# Side-chain swaps in a minibinder against a TfoX N-terminal domain

The starting design was a helical minibinder of 68 residues that laid its second and third helices across the strands and adjoining loops of its target, a TfoX N-terminal domain-containing protein from the Microgenomates group.

Target sequence: MAKDSGFHEYVMNEVLREIPGVTSRPMFGDWGIYQGGLFFALIADARLYFKVGETNKADYESAGSEPFVYKGRDGKAMTMAYWELPAEVIDNPTQVRSWVEKSVEVARKAKKR

Starting binder: SKKEKKRNKKLLKKLIKEMKKIAPKQSDQAIKNVVLPFVDYFAKGYITEEQALDDAENIVRDLYGGEN

From helix 2, binder Phe38 and Tyr41 covered target Met27. Along helix 3, binder Asp54, Asp55 and Asp62 met a basic set of target residues, Arg25, Lys51 and Lys111, while binder Ile59 and Leu63 sat against a patch of phenylalanines and methionines. All structures and effects on binding here are a prediction model's presumably reasonable guesses, not measurements.

## Asp62→Ala

The first swap, Asp62→Ala in helix 3, was predicted to be deleterious. The aspartate had formed a salt bridge with target Lys51 and a hydrogen bond to target Tyr82, whereas alanine only grazed Met80 and Tyr82. Losing those polar bonds probably explained the cost in this background, and the starting design remained the parent sequence.

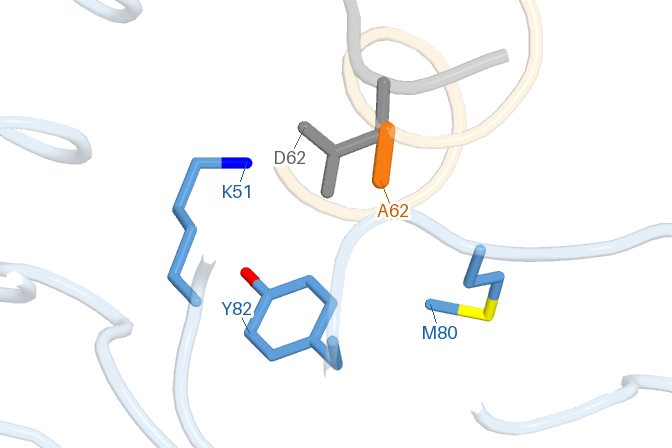
Asp62→Ala beside target Lys51, Met80 and Tyr82, with the old side chain gray, the new one orange and target residues blue. Dashes in these pictures mark polar contacts in a single prediction; the text counts only contacts that most of the models share.

## Ala30→Glu/Tyr46→Glu/Ile59→Val

Predicted affinity increased with Ala30→Glu/Tyr46→Glu/Ile59→Val. Position 30 in helix 2 had no lasting target contact either way, and Glu46 in the loop leaned on target Pro26 as tyrosine had. In helix 3, the smaller Val59 kept target Phe28 but let go of Phe39 and Met80, while binder Tyr41 gained a hydrogen bond to the Phe28 backbone. The contacts did not single out a cause, and all three swaps were carried forward.

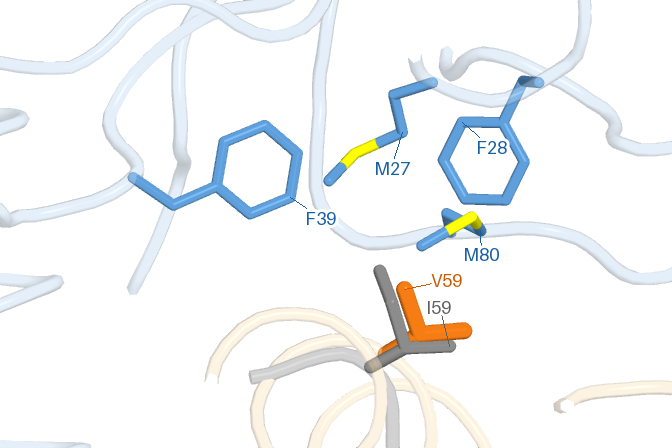
Ile59→Val among target Met27, Phe28, Phe39 and Met80.

## Pro37→Gln

Pro37→Gln in helix 2 was expected to help. Proline had only brushed target Tyr70, but glutamine lay against target Phe28 and hydrogen-bonded to its backbone, a bond that binder Tyr41 now gave up. An amide suits an exposed loop backbone, and removing proline may also have steadied the helix. This candidate became the parent sequence.

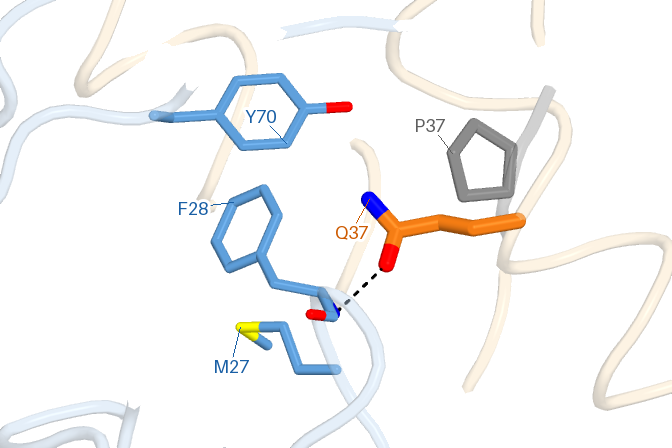
Pro37→Gln near target Met27, Phe28 and Tyr70.

## Gln51→Asp/Gly66→Asp

The helix 3 pair Gln51→Asp/Gly66→Asp was predicted to be advantageous, and both were kept. Binder Gln51 had simply rested against target Arg25; aspartate preserved that contact and added a salt bridge. Asp66 hardly reached target Arg113, but a close approach between that arginine and binder Arg61 disappeared. Better charge matching was a plausible reason, though neither swap was tested alone.

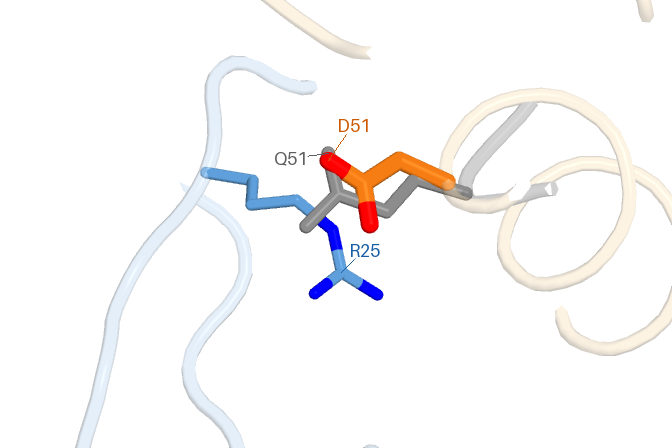
Gln51→Asp beside target Arg25.

## Asn58→Asp

With Asn58→Asp, midway along helix 3, predicted affinity increased. Both side chains lay on target Phe39, but the carboxylate also formed a salt bridge with target Lys111. Adding a complementary charge with almost no change in shape likely accounted for the gain. Asp58 joined the parent sequence.

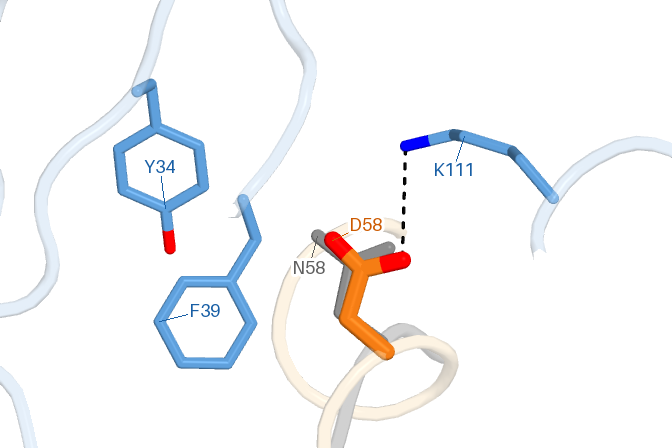
Asn58→Asp with target Tyr34, Phe39 and Lys111.

## Asp55→Pro

Asp55→Pro was predicted to be severely damaging and was dropped. The aspartate had paired with target Arg25 and hydrogen-bonded to target Tyr34; proline instead touched Met27 and Phe28. Binder Ile47 and Asp51 also stopped packing against Arg25, and binder Asp58 lost its bridge to Lys111. In this setting, the new nonpolar contacts apparently could not make up for the disturbed polar network.

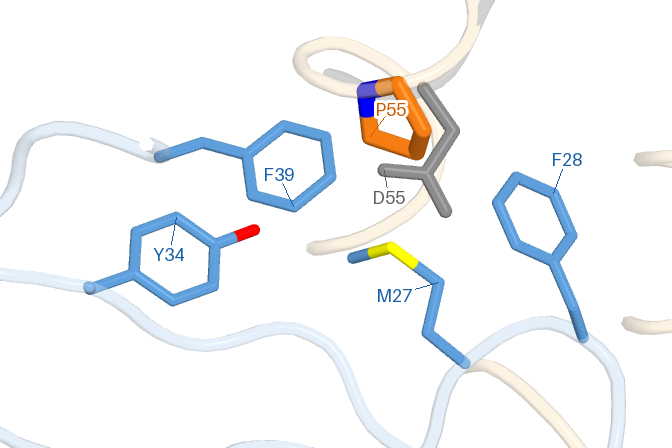
Asp55→Pro near target Met27, Phe28, Tyr34 and Phe39, with the old binder laid onto the new pose.

## Asn33→Asp/Asp55→Gln/Val59→Phe

The candidate Asn33→Asp/Asp55→Gln/Val59→Phe was expected to hurt. In helix 2, Asp33 put a negative charge near target Asp74. Gln55 traded the bonds to target Arg25 and Tyr34 for a hydrogen bond to the Pro26 backbone, and binder Asp51 lost Arg25 as well. Phe59 reached target Tyr70 and Met80 but left Met27. The charge changes looked unfavorable, although blame could not be apportioned, and none of the swaps was kept.

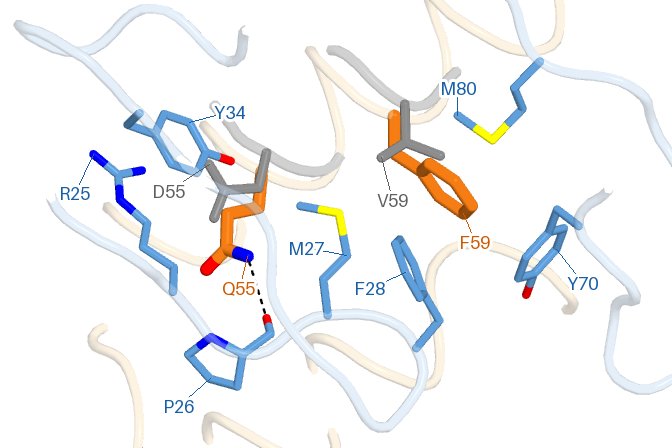
Asp55→Gln/Val59→Phe with target Arg25, Pro26, Met27, Phe28, Tyr34, Tyr70 and Met80.

## Asp55→Asn

Predicted affinity decreased sharply with Asp55→Asn, so the parent sequence stood. Asparagine still hydrogen-bonded to target Arg25 and Tyr34, but it could not form a salt bridge, and binder Ile47 and Asp51 both lost their hold on the arginine. Since amide and carboxylate are nearly the same size, the charge itself probably helped position Arg25 for its other partners in this pose.

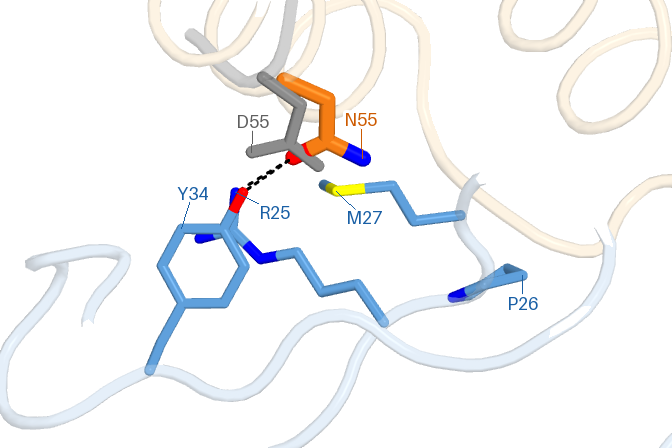
Asp55→Asn beside target Arg25, Pro26, Met27 and Tyr34.

## Asp58→Glu/Val59→Glu/Asp62→Ile

Asp58→Glu/Val59→Glu/Asp62→Ile was predicted to be strongly deleterious and was discarded. The binder could not be placed reliably, so there were no new contacts to interpret. The swaps lengthened the partner of target Lys111, put a charge where valine had met target Met27 and Phe28, and removed the partner of target Lys51. Any of these could have contributed.

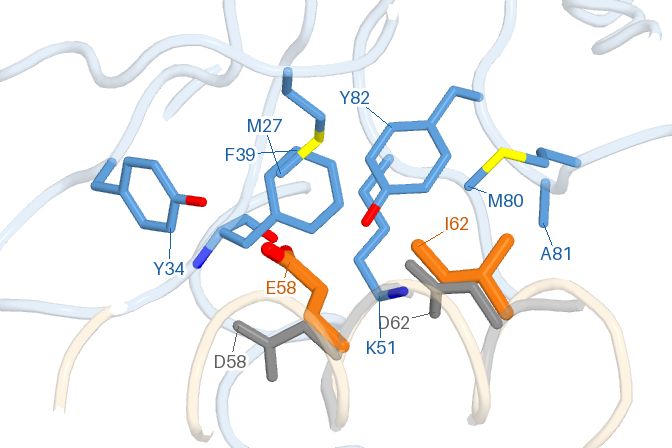
Asp62→Ile and Asp58→Glu, with the variant laid onto the earlier design's pose, near target residues including Phe39, Lys51, Met80 and Tyr82.

## Glu57→Gln

Glu57→Gln in helix 3 was predicted to be neutral. Neither side chain engaged the target steadily, which was presumably why this charge could be removed at no evident cost. The parent sequence kept its glutamate.

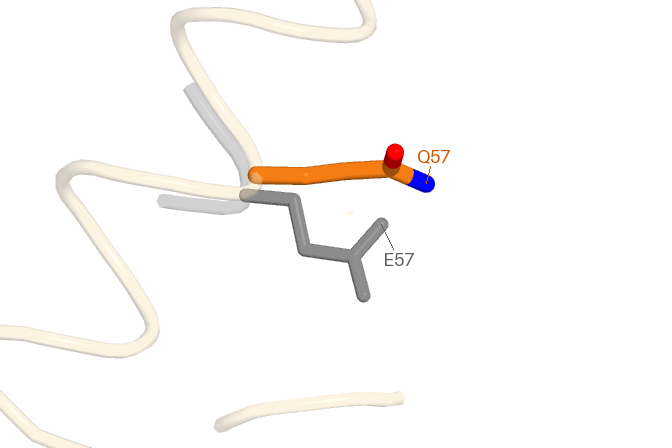
Glu57→Gln, with no target residue close enough to be drawn.

## Tyr41→Met

The helix 2 swap Tyr41→Met was expected to hurt badly. Methionine still covered target Pro26 and Met27, but the hydrogen bond to the backbone of target Gly29 was gone, and binder Ile47 came away from Arg25 and Pro26. The site seemed to need more than hydrophobic bulk, perhaps a rigid ring with a polar tip. Tyrosine stayed.

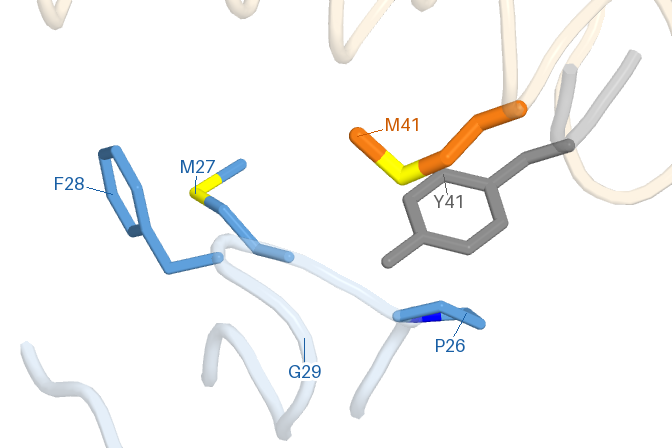
Tyr41→Met against target Pro26, Met27, Phe28 and Gly29.

## Phe38→Tyr/Tyr64→Phe

Phe38→Tyr/Tyr64→Phe brought a large decrease in predicted affinity and was not adopted. Phe38 had rested on target Met27, whereas tyrosine only skimmed Pro26 and Met27, and binder Asp51 lost its salt bridge to Arg25. Late in helix 3, either ring at position 64 lay against target Met78. A poorly accommodated hydroxyl at position 38 was therefore the likelier cause, though it was not isolated.

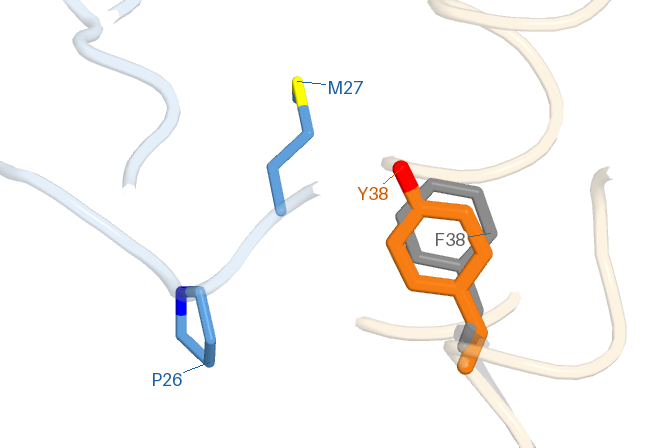
Phe38→Tyr beside target Pro26 and Met27.

## Asp62→Ala in the later parent sequence

Made in the current parent sequence, Asp62→Ala was predicted to be tolerated, with little change either way. Alanine again gave up the bonds to target Lys51 and Tyr82, but this time no contacts were lost elsewhere. The swaps accumulated since the start may have made the interface less reliant on this site. With nothing gained, Asp62 was retained.

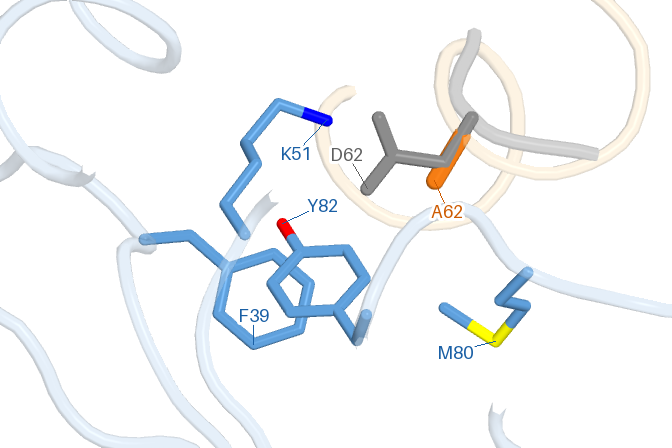
Asp62→Ala with target Phe39, Lys51, Met80 and Tyr82.

## Gln37→Pro/Glu46→Tyr/Asp51→Gln

Restoring three starting residues through Gln37→Pro/Glu46→Tyr/Asp51→Gln was predicted to be highly damaging. Proline forfeited the hydrogen bond to the backbone of target Phe28, and Gln51 the salt bridge to target Arg25. Tyr46 made fuller contact with target Pro26, evidently without compensating. The result agreed with the earlier gains without separating them, and the parent sequence was unchanged.

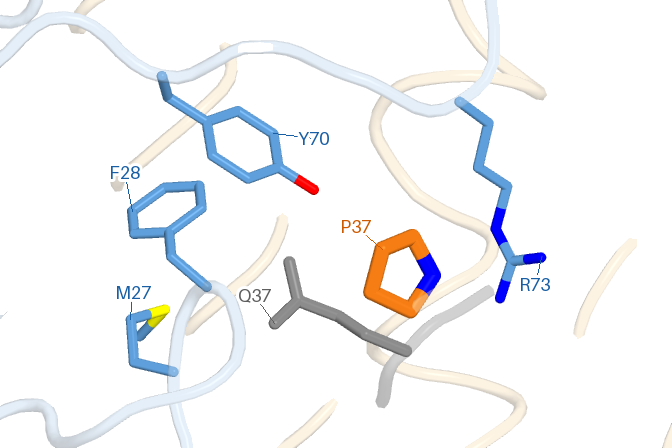
Gln37→Pro near target Met27, Phe28, Tyr70 and Arg73.

## Asp55→Pro/Asp62→Ala

Together, Asp55→Pro/Asp62→Ala were predicted to be roughly neutral. The binder shifted, setting Pro55 against target Met27, Phe28 and Phe39, and Ala62 against target Met80, in place of the aspartates' polar bonds. Binder Gln37 switched to target Tyr70, while binder Phe38 and Tyr41 picked up Phe28. This more hydrophobic fit may explain why proline cost so much less than it had alone. The candidate did not replace the parent sequence.

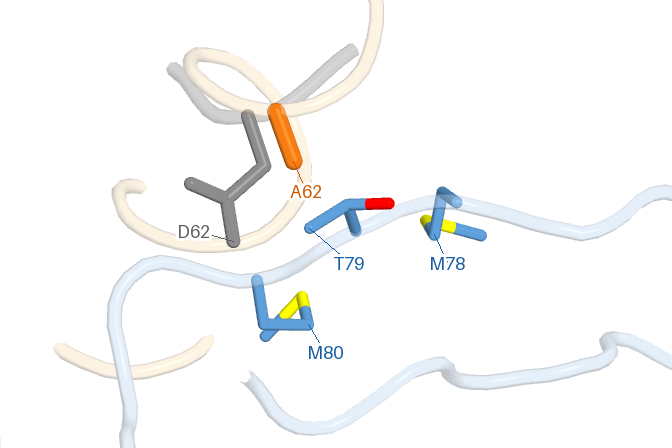
Asp62→Ala near target Met78, Thr79 and Met80, with the old binder laid onto the new pose.

## Glu50→Ala

Glu50→Ala left predicted affinity about where it was. This position, early in helix 3, had no persistent target contact before or after, so there was probably little to lose. The swap was not carried forward.

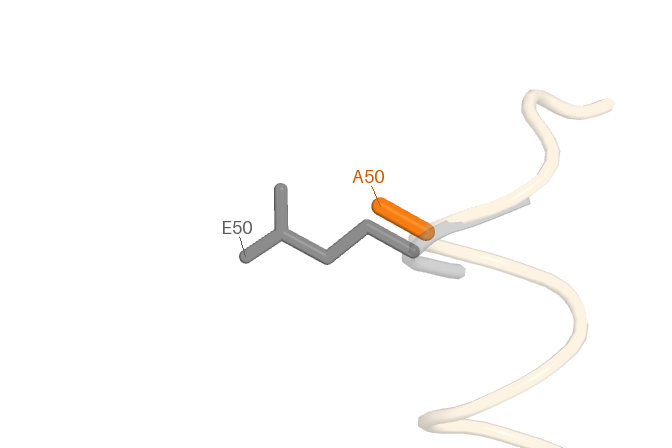
Glu50→Ala, with no target residue near enough to be shown.

## The final design

The best design was the candidate produced by Asn58→Asp, carrying Ala30→Glu/Pro37→Gln/Tyr46→Glu/Gln51→Asp/Asn58→Asp/Ile59→Val/Gly66→Asp in all. Its predicted binding was far better than that of the start, and its interface was modelled with confidence. Besides the contacts already described, binder Leu36 lay against target Arg73, with which binder Asp40 formed a salt bridge.

Final binder: SKKEKKRNKKLLKKLIKEMKKIAPKQSDQEIKNVVLQFVDYFAKGEITEEDALDDAEDVVRDLYGDEN

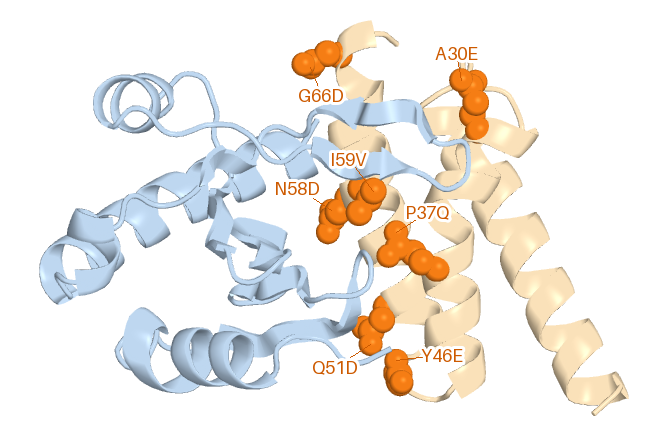
The whole final complex, with the target pale blue, the binder pale orange and side chains that differ from the start as orange spheres.

## What this target wants from a binder

The predictions favored an acidic stripe along binder helix 3, with Asp51 and Asp55 facing target Arg25 and Asp58 facing target Lys111. Binder Asp62, opposite target Lys51, mattered at the start but was dispensable later. Around the target's Pro26 to Gly29 segment, they favored a hydrogen-bonding amide at binder position 37, a plain aromatic ring at 38, tyrosine at 41 and aliphatic side chains at 47 and 59. The preferences at 38, 51 and 59 rested on combined swaps, and that at 47 on contacts alone. Binder positions 50 and 57 could each lose their charge.

The predictions argued most directly against replacing binder Tyr41 with a flexible nonpolar chain and against removing the charge at 55, a loss tolerated only alongside Ala62 in a shifted pose. They also disfavored proline at 37 and, less certainly, a hydroxyl at 38, a charge at 59 or an acid near target Asp74.